Mutating a minibinder against an E3 ubiquitin-protein ligase

The target is an E3 ubiquitin-protein ligase from Clupeocephala, or possibly one domain of it: MGASQSKDKMHCTRYLNGKGPPPLADTVAADIQGPNSHKKKSLIKQGSQPDGGKLEWEIERRSLPGYPDDDTIKIIFHFEDGIQSDRHPHPGHSFRGSDTAVYLPQNSSGTKTLRLLEQAFQHKLLFTVAADGNGEYIVTPADIPLKTCDSGGPASLGYPDPNYLKTVRKSLAVKGIE

The starting design is a minibinder of 77 residues: QRRLFRRLLRELRYAPLYFRTPNIRAYLRRYRFNGVTGYVISVYRRGAGGVTFRRIIFNRMRDAVRYFIALRRAAAQ

The site centres on a target strand running from Lys54 to Ile59, which pairs with the binder's fourth strand through backbone hydrogen bonds. Beside it lie a target loop containing Asp51 and a helix bearing Glu118 to His123. The binder's second and third strands also reach a target patch around Tyr15 and Pro21. All structures and outcomes described here are computed predictions, and none has been tested experimentally.

The first candidate carries the binder mutations I57V and N59D, and it ranks far better than the start. In a binder loop, Asp59 gives up the hydrogen bonds that asparagine makes to target Gly53 and Gln122, but gains one to the Gly52 backbone and a salt bridge with Lys124. That pairing may outweigh the nearby negative charge of target Asp51. On the fourth strand, Val57 keeps the backbone bond to target Leu55 while losing contact with Glu118 and Phe121. Their contributions cannot be separated, and both mutations are carried forward.

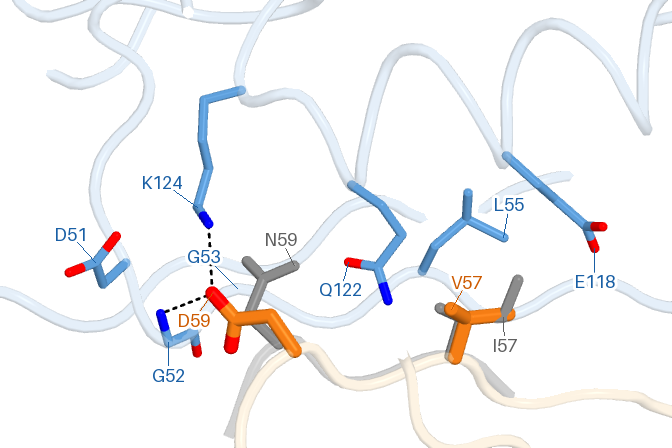
N59D and I57V are shown with old side chains in gray, new ones in orange and target residues, including Asp51, Leu55 and Lys124, in blue. These views use one predicted model apiece and draw its polar contacts as dashes; only those that persist from model to model count as bonds in the text.

With F33D and R46K, the modelled interface deteriorates sharply. Binder Phe33, on the second strand, lies against target Glu118, Gln119 and Gln122, whereas aspartate reaches only Gln119. A small acid is probably a poor substitute for a ring covering this helix. On the third strand, Lys46 loses arginine's faint contact with target Leu16, and the binder shifts.

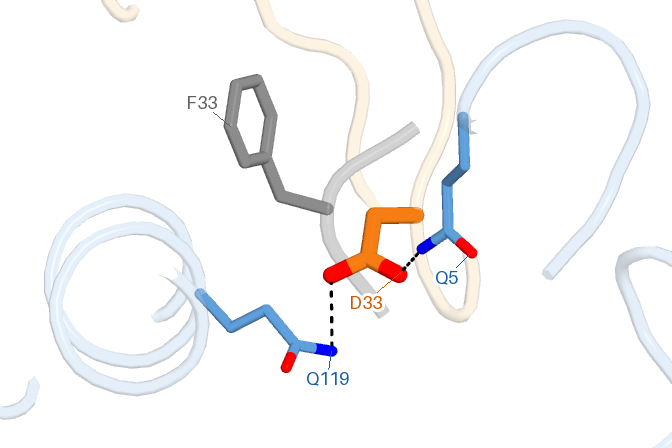
F33D appears with target Gln5 and Gln119, the old binder overlaid on the new pose.

Combining R25Q with Y44F ranks far worse than the best design so far. Binder Tyr44, on the third strand, hydrogen bonds to target His11 and rests against Cys12 and Tyr15. Phenylalanine lacks the hydroxyl and, as the binder moves, ends up on target Pro21, as does the second strand's Gln25. Losing the hold around His11 may be part of the cost.

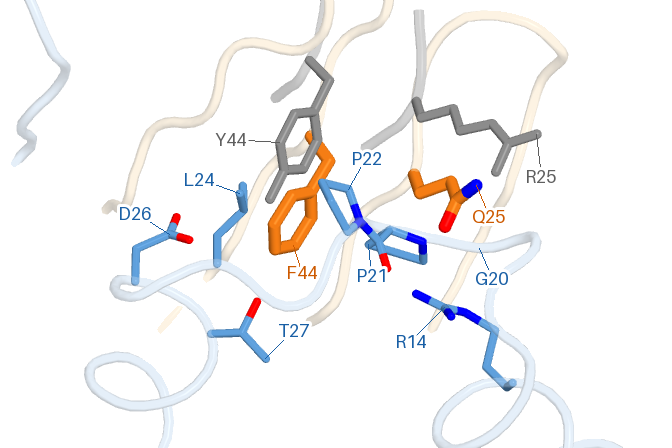
Y44F and R25Q are drawn with target residues including Gly20, Pro21 and Pro22.

The candidate with R30H and R55K also ranks far worse. On the binder's fourth strand, Lys55 preserves both the backbone bond to target Trp57 and the salt bridge with Glu118, while position 30 only grazes the target before and after. Binder Phe33 loses its contact with target Gln122, but the contacts do not readily explain so large a drop.

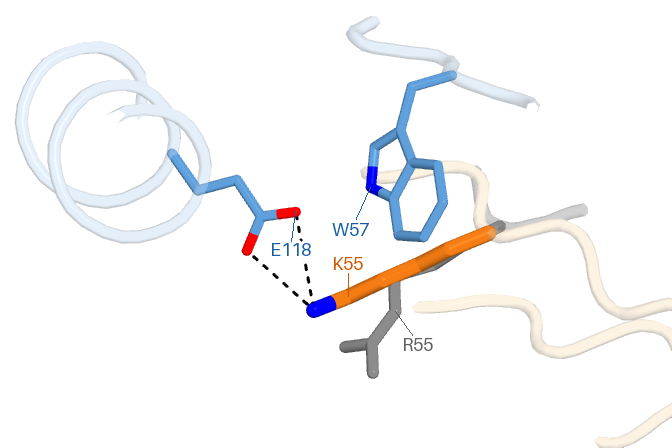
R55K is shown beside target Trp57 and Glu118.

With Y44W and I56A, the modelled interface improves. Binder Trp44 gives up tyrosine's hydrogen bond but spans target His11, Tyr15, Pro21 and Pro22, and a broad indole plausibly suits this cluster of rings. On the fourth strand, Ala56 retains contact with target Glu56 and releases Lys54. The binder resettles, bringing its Arg54 and Tyr67 against target Glu56. Either mutation could be responsible, and both join the best design so far.

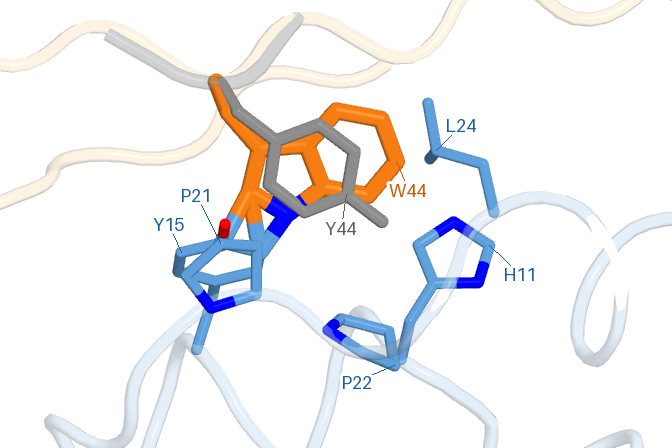
Y44W appears among target His11, Tyr15, Pro21 and Pro22, the old binder overlaid on the new pose.

Introducing F33E and F58P makes the design rank far worse. No reliable binding arrangement emerges, so the new contacts are unknown. The mutations remove the binder rings that lie against the target's Glu118 helix and Lys54. Proline also lacks a backbone amide hydrogen and may distort the fourth strand.

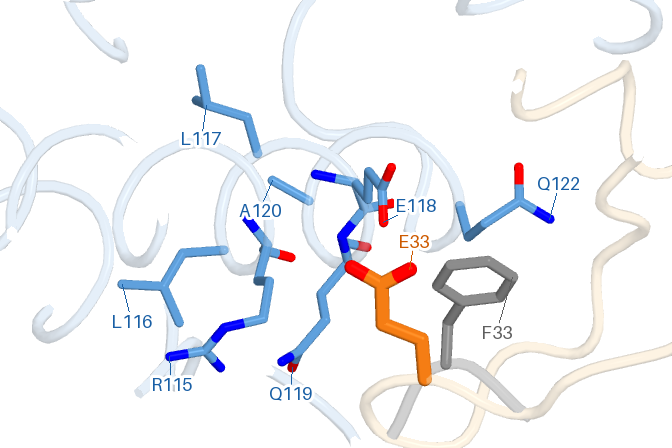
F33E is placed on the earlier design's pose, near target Glu118, Gln119 and Gln122.

Under S42I and Y67S, the modelled interface deteriorates greatly. Tyr67, on the binder's second helix, hydrogen bonds to target Glu56, whereas serine makes no lasting contact, presumably because it is too short. Ile42, on the third strand, loses serine's slight touch on target His11. The binder also shifts, loosening the hold of its Phe33 on target Gln122 and His123.

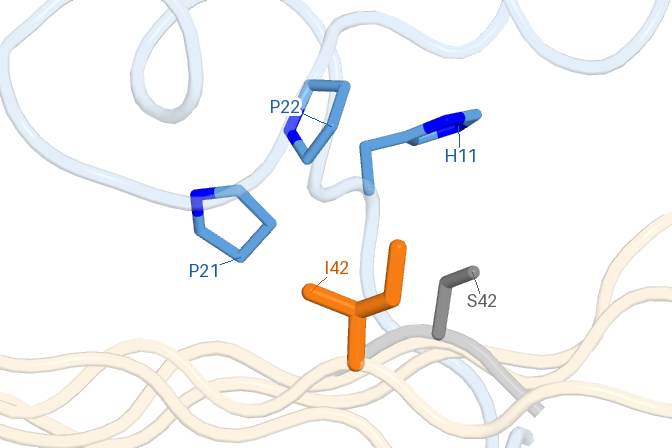
S42I is drawn with target His11, Pro21 and Pro22.

Y27L and R29K, both on the second strand, give a candidate that ranks worse. Binder Tyr27 and Arg29 rest on target Leu24 and Asp31, respectively. In the shifted complex, leucine only brushes target Pro21 and lysine finds no stable partner, which suggests that reach matters along this strand.

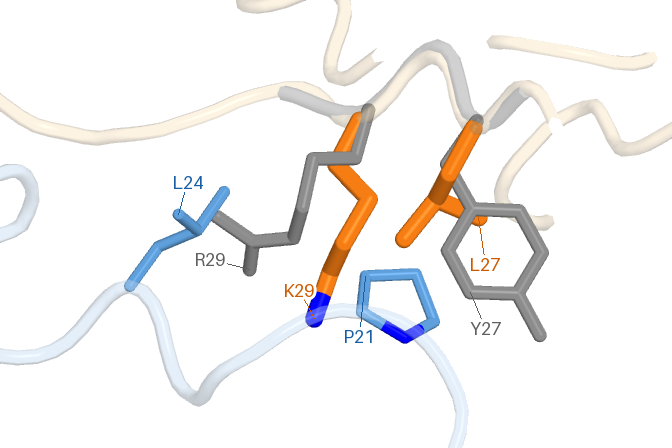
R29K and Y27L appear with target Pro21 and Leu24, the old binder overlaid on the new pose.

The pair A56L and F58M ranks far worse. Locally little is lost, since binder Leu56 touches target Lys54 as well as Glu56, and Met58 keeps the contact with Lys54. The binder moves, however, and target Glu56 loses its packing with binder Arg54 and its hydrogen bond from Tyr67. Added bulk at position 56 may undo the fit that accompanies alanine.

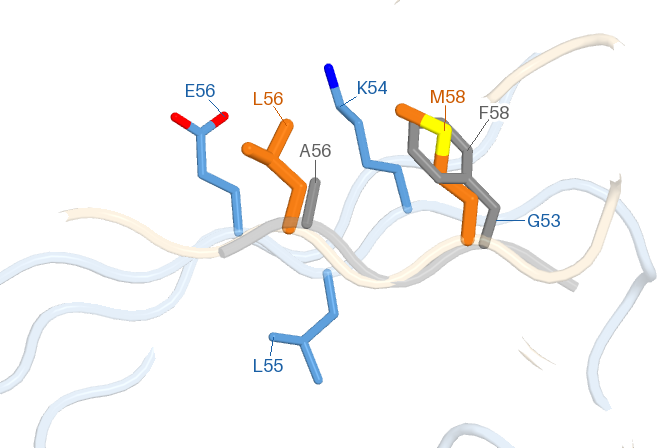
F58M and A56L are shown along target Gly53 to Glu56.

R25K with R54K leaves the ranking essentially unchanged. On the binder's fourth strand, Lys54 reproduces arginine's contacts with target Glu56 and Glu58, including the Glu56 salt bridge, so either positive side chain seems to serve. Binder position 25 moves from target Pro21 to Tyr15. Neither mutation is kept.

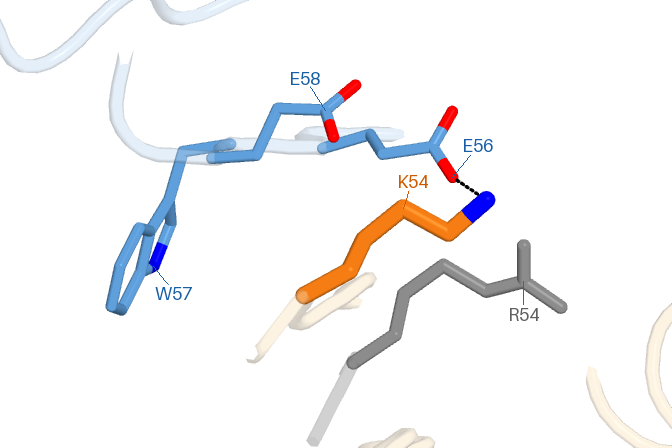
R54K is drawn beside target Glu56, Trp57 and Glu58.

When R54Q is paired with R60K, the candidate ranks far worse. The binder cannot be placed with confidence. Glutamine removes the positive charge facing target Glu56 and Glu58, a plausible cause given that lysine is tolerated there. However, binder Arg60 normally lies against target Asp51 and Gly52, and replacing this loop residue may also contribute.

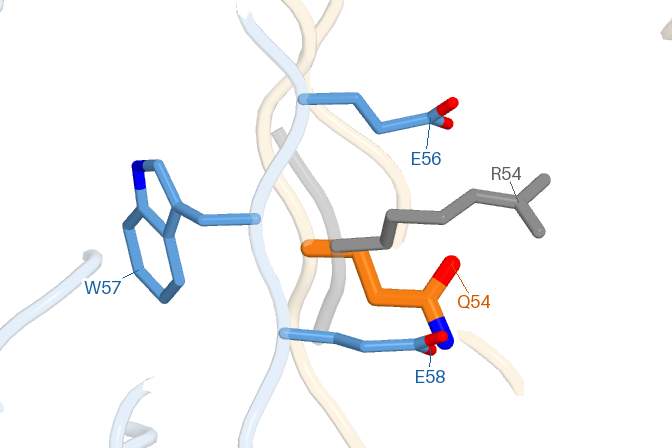
R54Q is placed on the earlier design's pose, with target Glu56, Trp57 and Glu58.

The modelled interface deteriorates with Y27Q and N34D. Binder Gln27 loses the ring's contact with target Leu24. In the loop after the second strand, Asp34 stays on target Ile44 and adds a hydrogen bond to Ser42. That gain apparently fails to offset the losses, which include the packing of binder Phe53 on target Tyr15 as the complex rearranges.

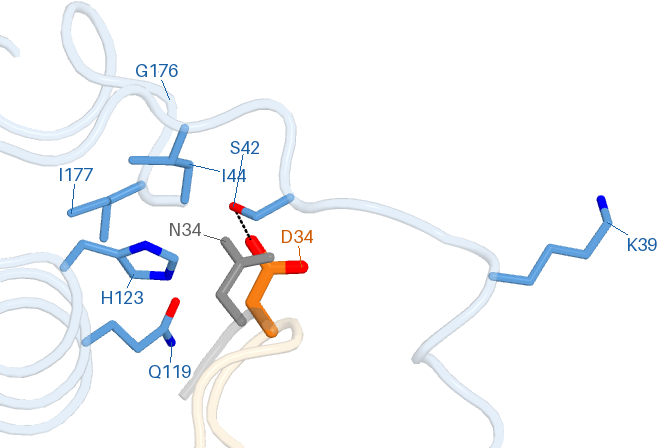
N34D appears among target residues including Ser42, Ile44 and Gln119.

A candidate bearing S42L and V51T ranks worse. Binder Leu42 makes no persistent contact, and Thr51, on the fourth strand, trades a light touch on target Tyr15 for Pro21. The cost may be indirect, because binder Phe33 again loses its contacts with target Gln122 and His123.

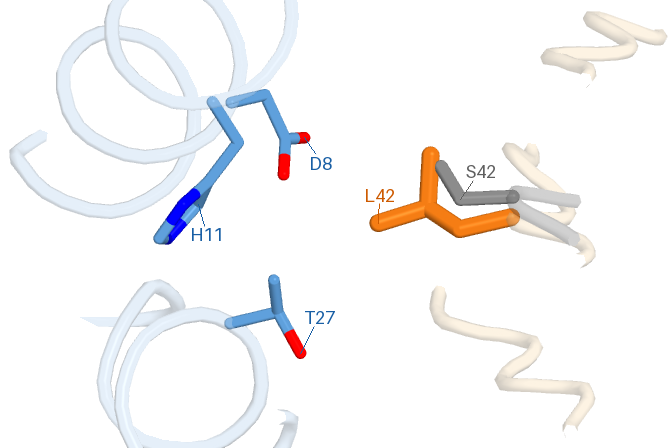
S42L is shown with target Asp8, His11 and Thr27.

The loop mutations P16L and G35W make the modelled interface deteriorate markedly. Binder Leu16 loses proline's contact with target Val28, while Trp35 reaches target Lys41 from a previously unengaged position. Proline and glycine often set the shape of a loop, so replacing them may explain why the binder shifts.

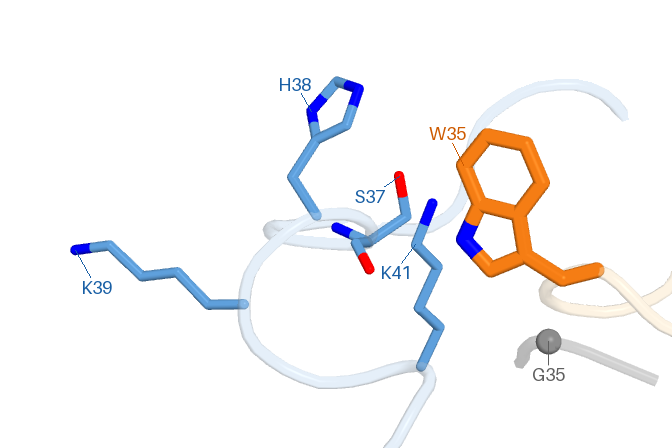
G35W is drawn near target Ser37, His38, Lys39 and Lys41.

Together, R29K and N34W rank far worse. Binder Lys29 loses arginine's contact with target Asp31. Trp34 leaves target Ile44 for Lys40 and Gln119, hydrogen bonding to the latter, while binder Phe33 loses its own contact with Gln119. The new ring may be competing with its neighbour for the same surface.

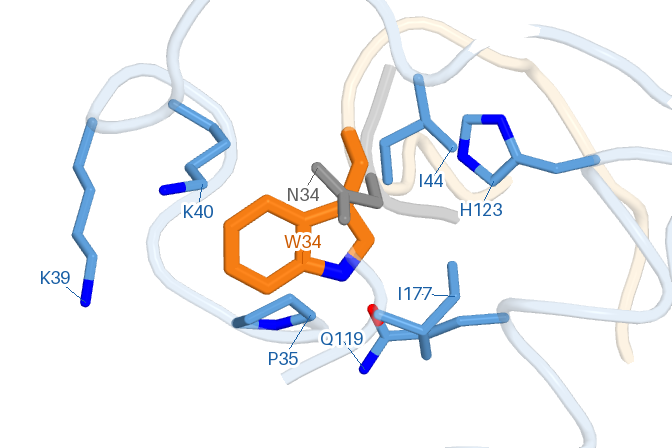
N34W appears with target residues including Lys40, Ile44 and Gln119.

W44L and D63N yield a candidate that ranks worse. Binder Leu44 touches target Cys12 and Tyr15 but gives up His11, Pro21 and Pro22, consistent with this patch preferring a broad side chain. On the second helix, Asn63 turns a marginal contact with target Gly52 into a hydrogen bond to its backbone, apparently too little to compensate.

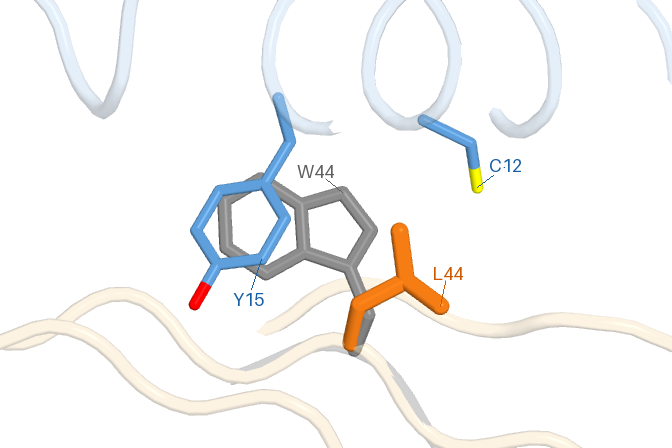
W44L is shown with target Cys12 and Tyr15, the old binder overlaid on the new pose.

The candidate with Y31E and Y67D ranks better. Binder Asp67 exchanges tyrosine's hydrogen bond to target Glu56 for a salt bridge with Lys54, a charge pairing that serine cannot offer. On the second strand, Tyr31 only skims target Asp8, and Glu31 has no regular partner. The binder shifts, and its Asn34 gains contact with target Gln119. The salt bridge is a plausible contributor, though it is not tested alone. Both mutations are carried forward.

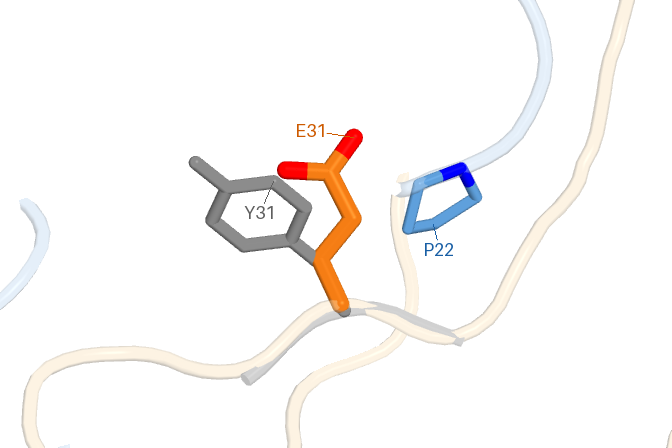
Y31E appears with target Pro22, the old binder overlaid on the new pose.

With R25Y and R55I, the modelled interface deteriorates severely. Binder Ile55 loses the salt bridge with target Glu118, and its backbone bonds to target Leu55 instead of Trp57, suggesting that the paired strands slip out of register. Binder Tyr25 leaves target Leu16 and spreads over Tyr15, Gly20 and Pro21 without rescuing the candidate.

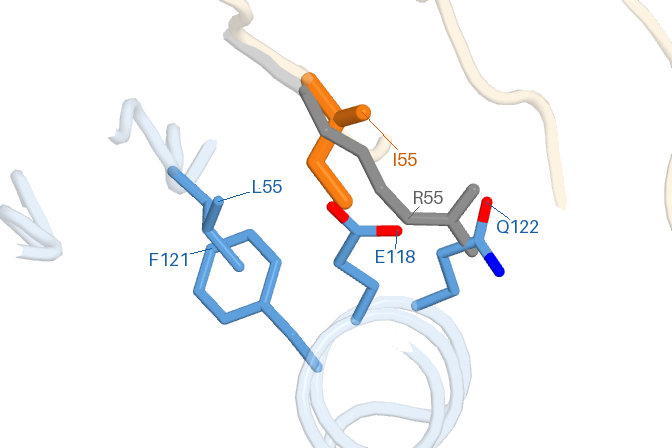
R55I is drawn with target Leu55, Glu118, Phe121 and Gln122, the old binder overlaid on the new pose.

The best design overall carries Y31E, Y44W, I56A, I57V, N59D and Y67D. It ranks far better than the start, and its interface is predicted with confidence.

Its sequence is: QRRLFRRLLRELRYAPLYFRTPNIRAYLRRERFNGVTGYVISVWRRGAGGVTFRRAVFDRMRDAVRDFIALRRAAAQ

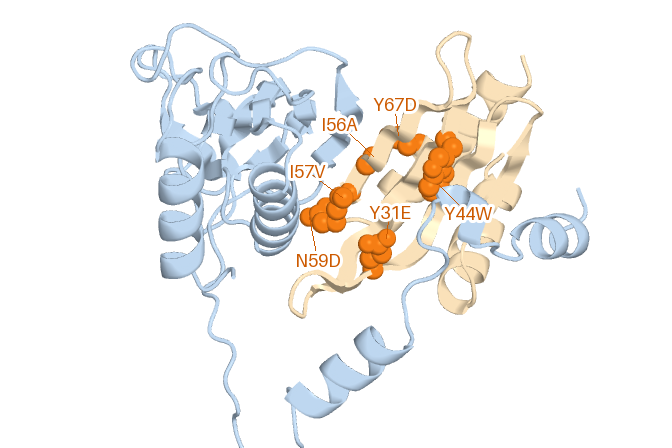
The final complex shows the target in pale blue and the binder in pale orange, with side chains that differ from the start as orange spheres.

The predictions favor a binder whose positions 55 and 57 pair with the backbone of target Trp57 and Leu55, surrounded by complementary charges. On the positive side, binder Arg54 meets target Glu56 and Glu58, Arg55 meets Glu118, and Arg66 meets Glu80. Lysine appears acceptable at 54, whereas arginine remains the safer choice at 55. On the negative side, binder Asp59 and Asp67 meet target Lys124 and Lys54. Compact side chains suit binder positions 56 and 57, with phenylalanine retained at 58.

Against the target helix, the predictions favor binder Phe33 with Asn34 beside it. Tryptophan is the preferred residue at binder position 44, although its contacts do not persist in the final model. Changes to avoid in the binder include acids at 33, uncharged residues at 54 or 55, proline in the pairing strand, smaller side chains at 27 and bulky rings at 34 or 35. Because every candidate changes a pair of positions, each of these preferences remains an inference.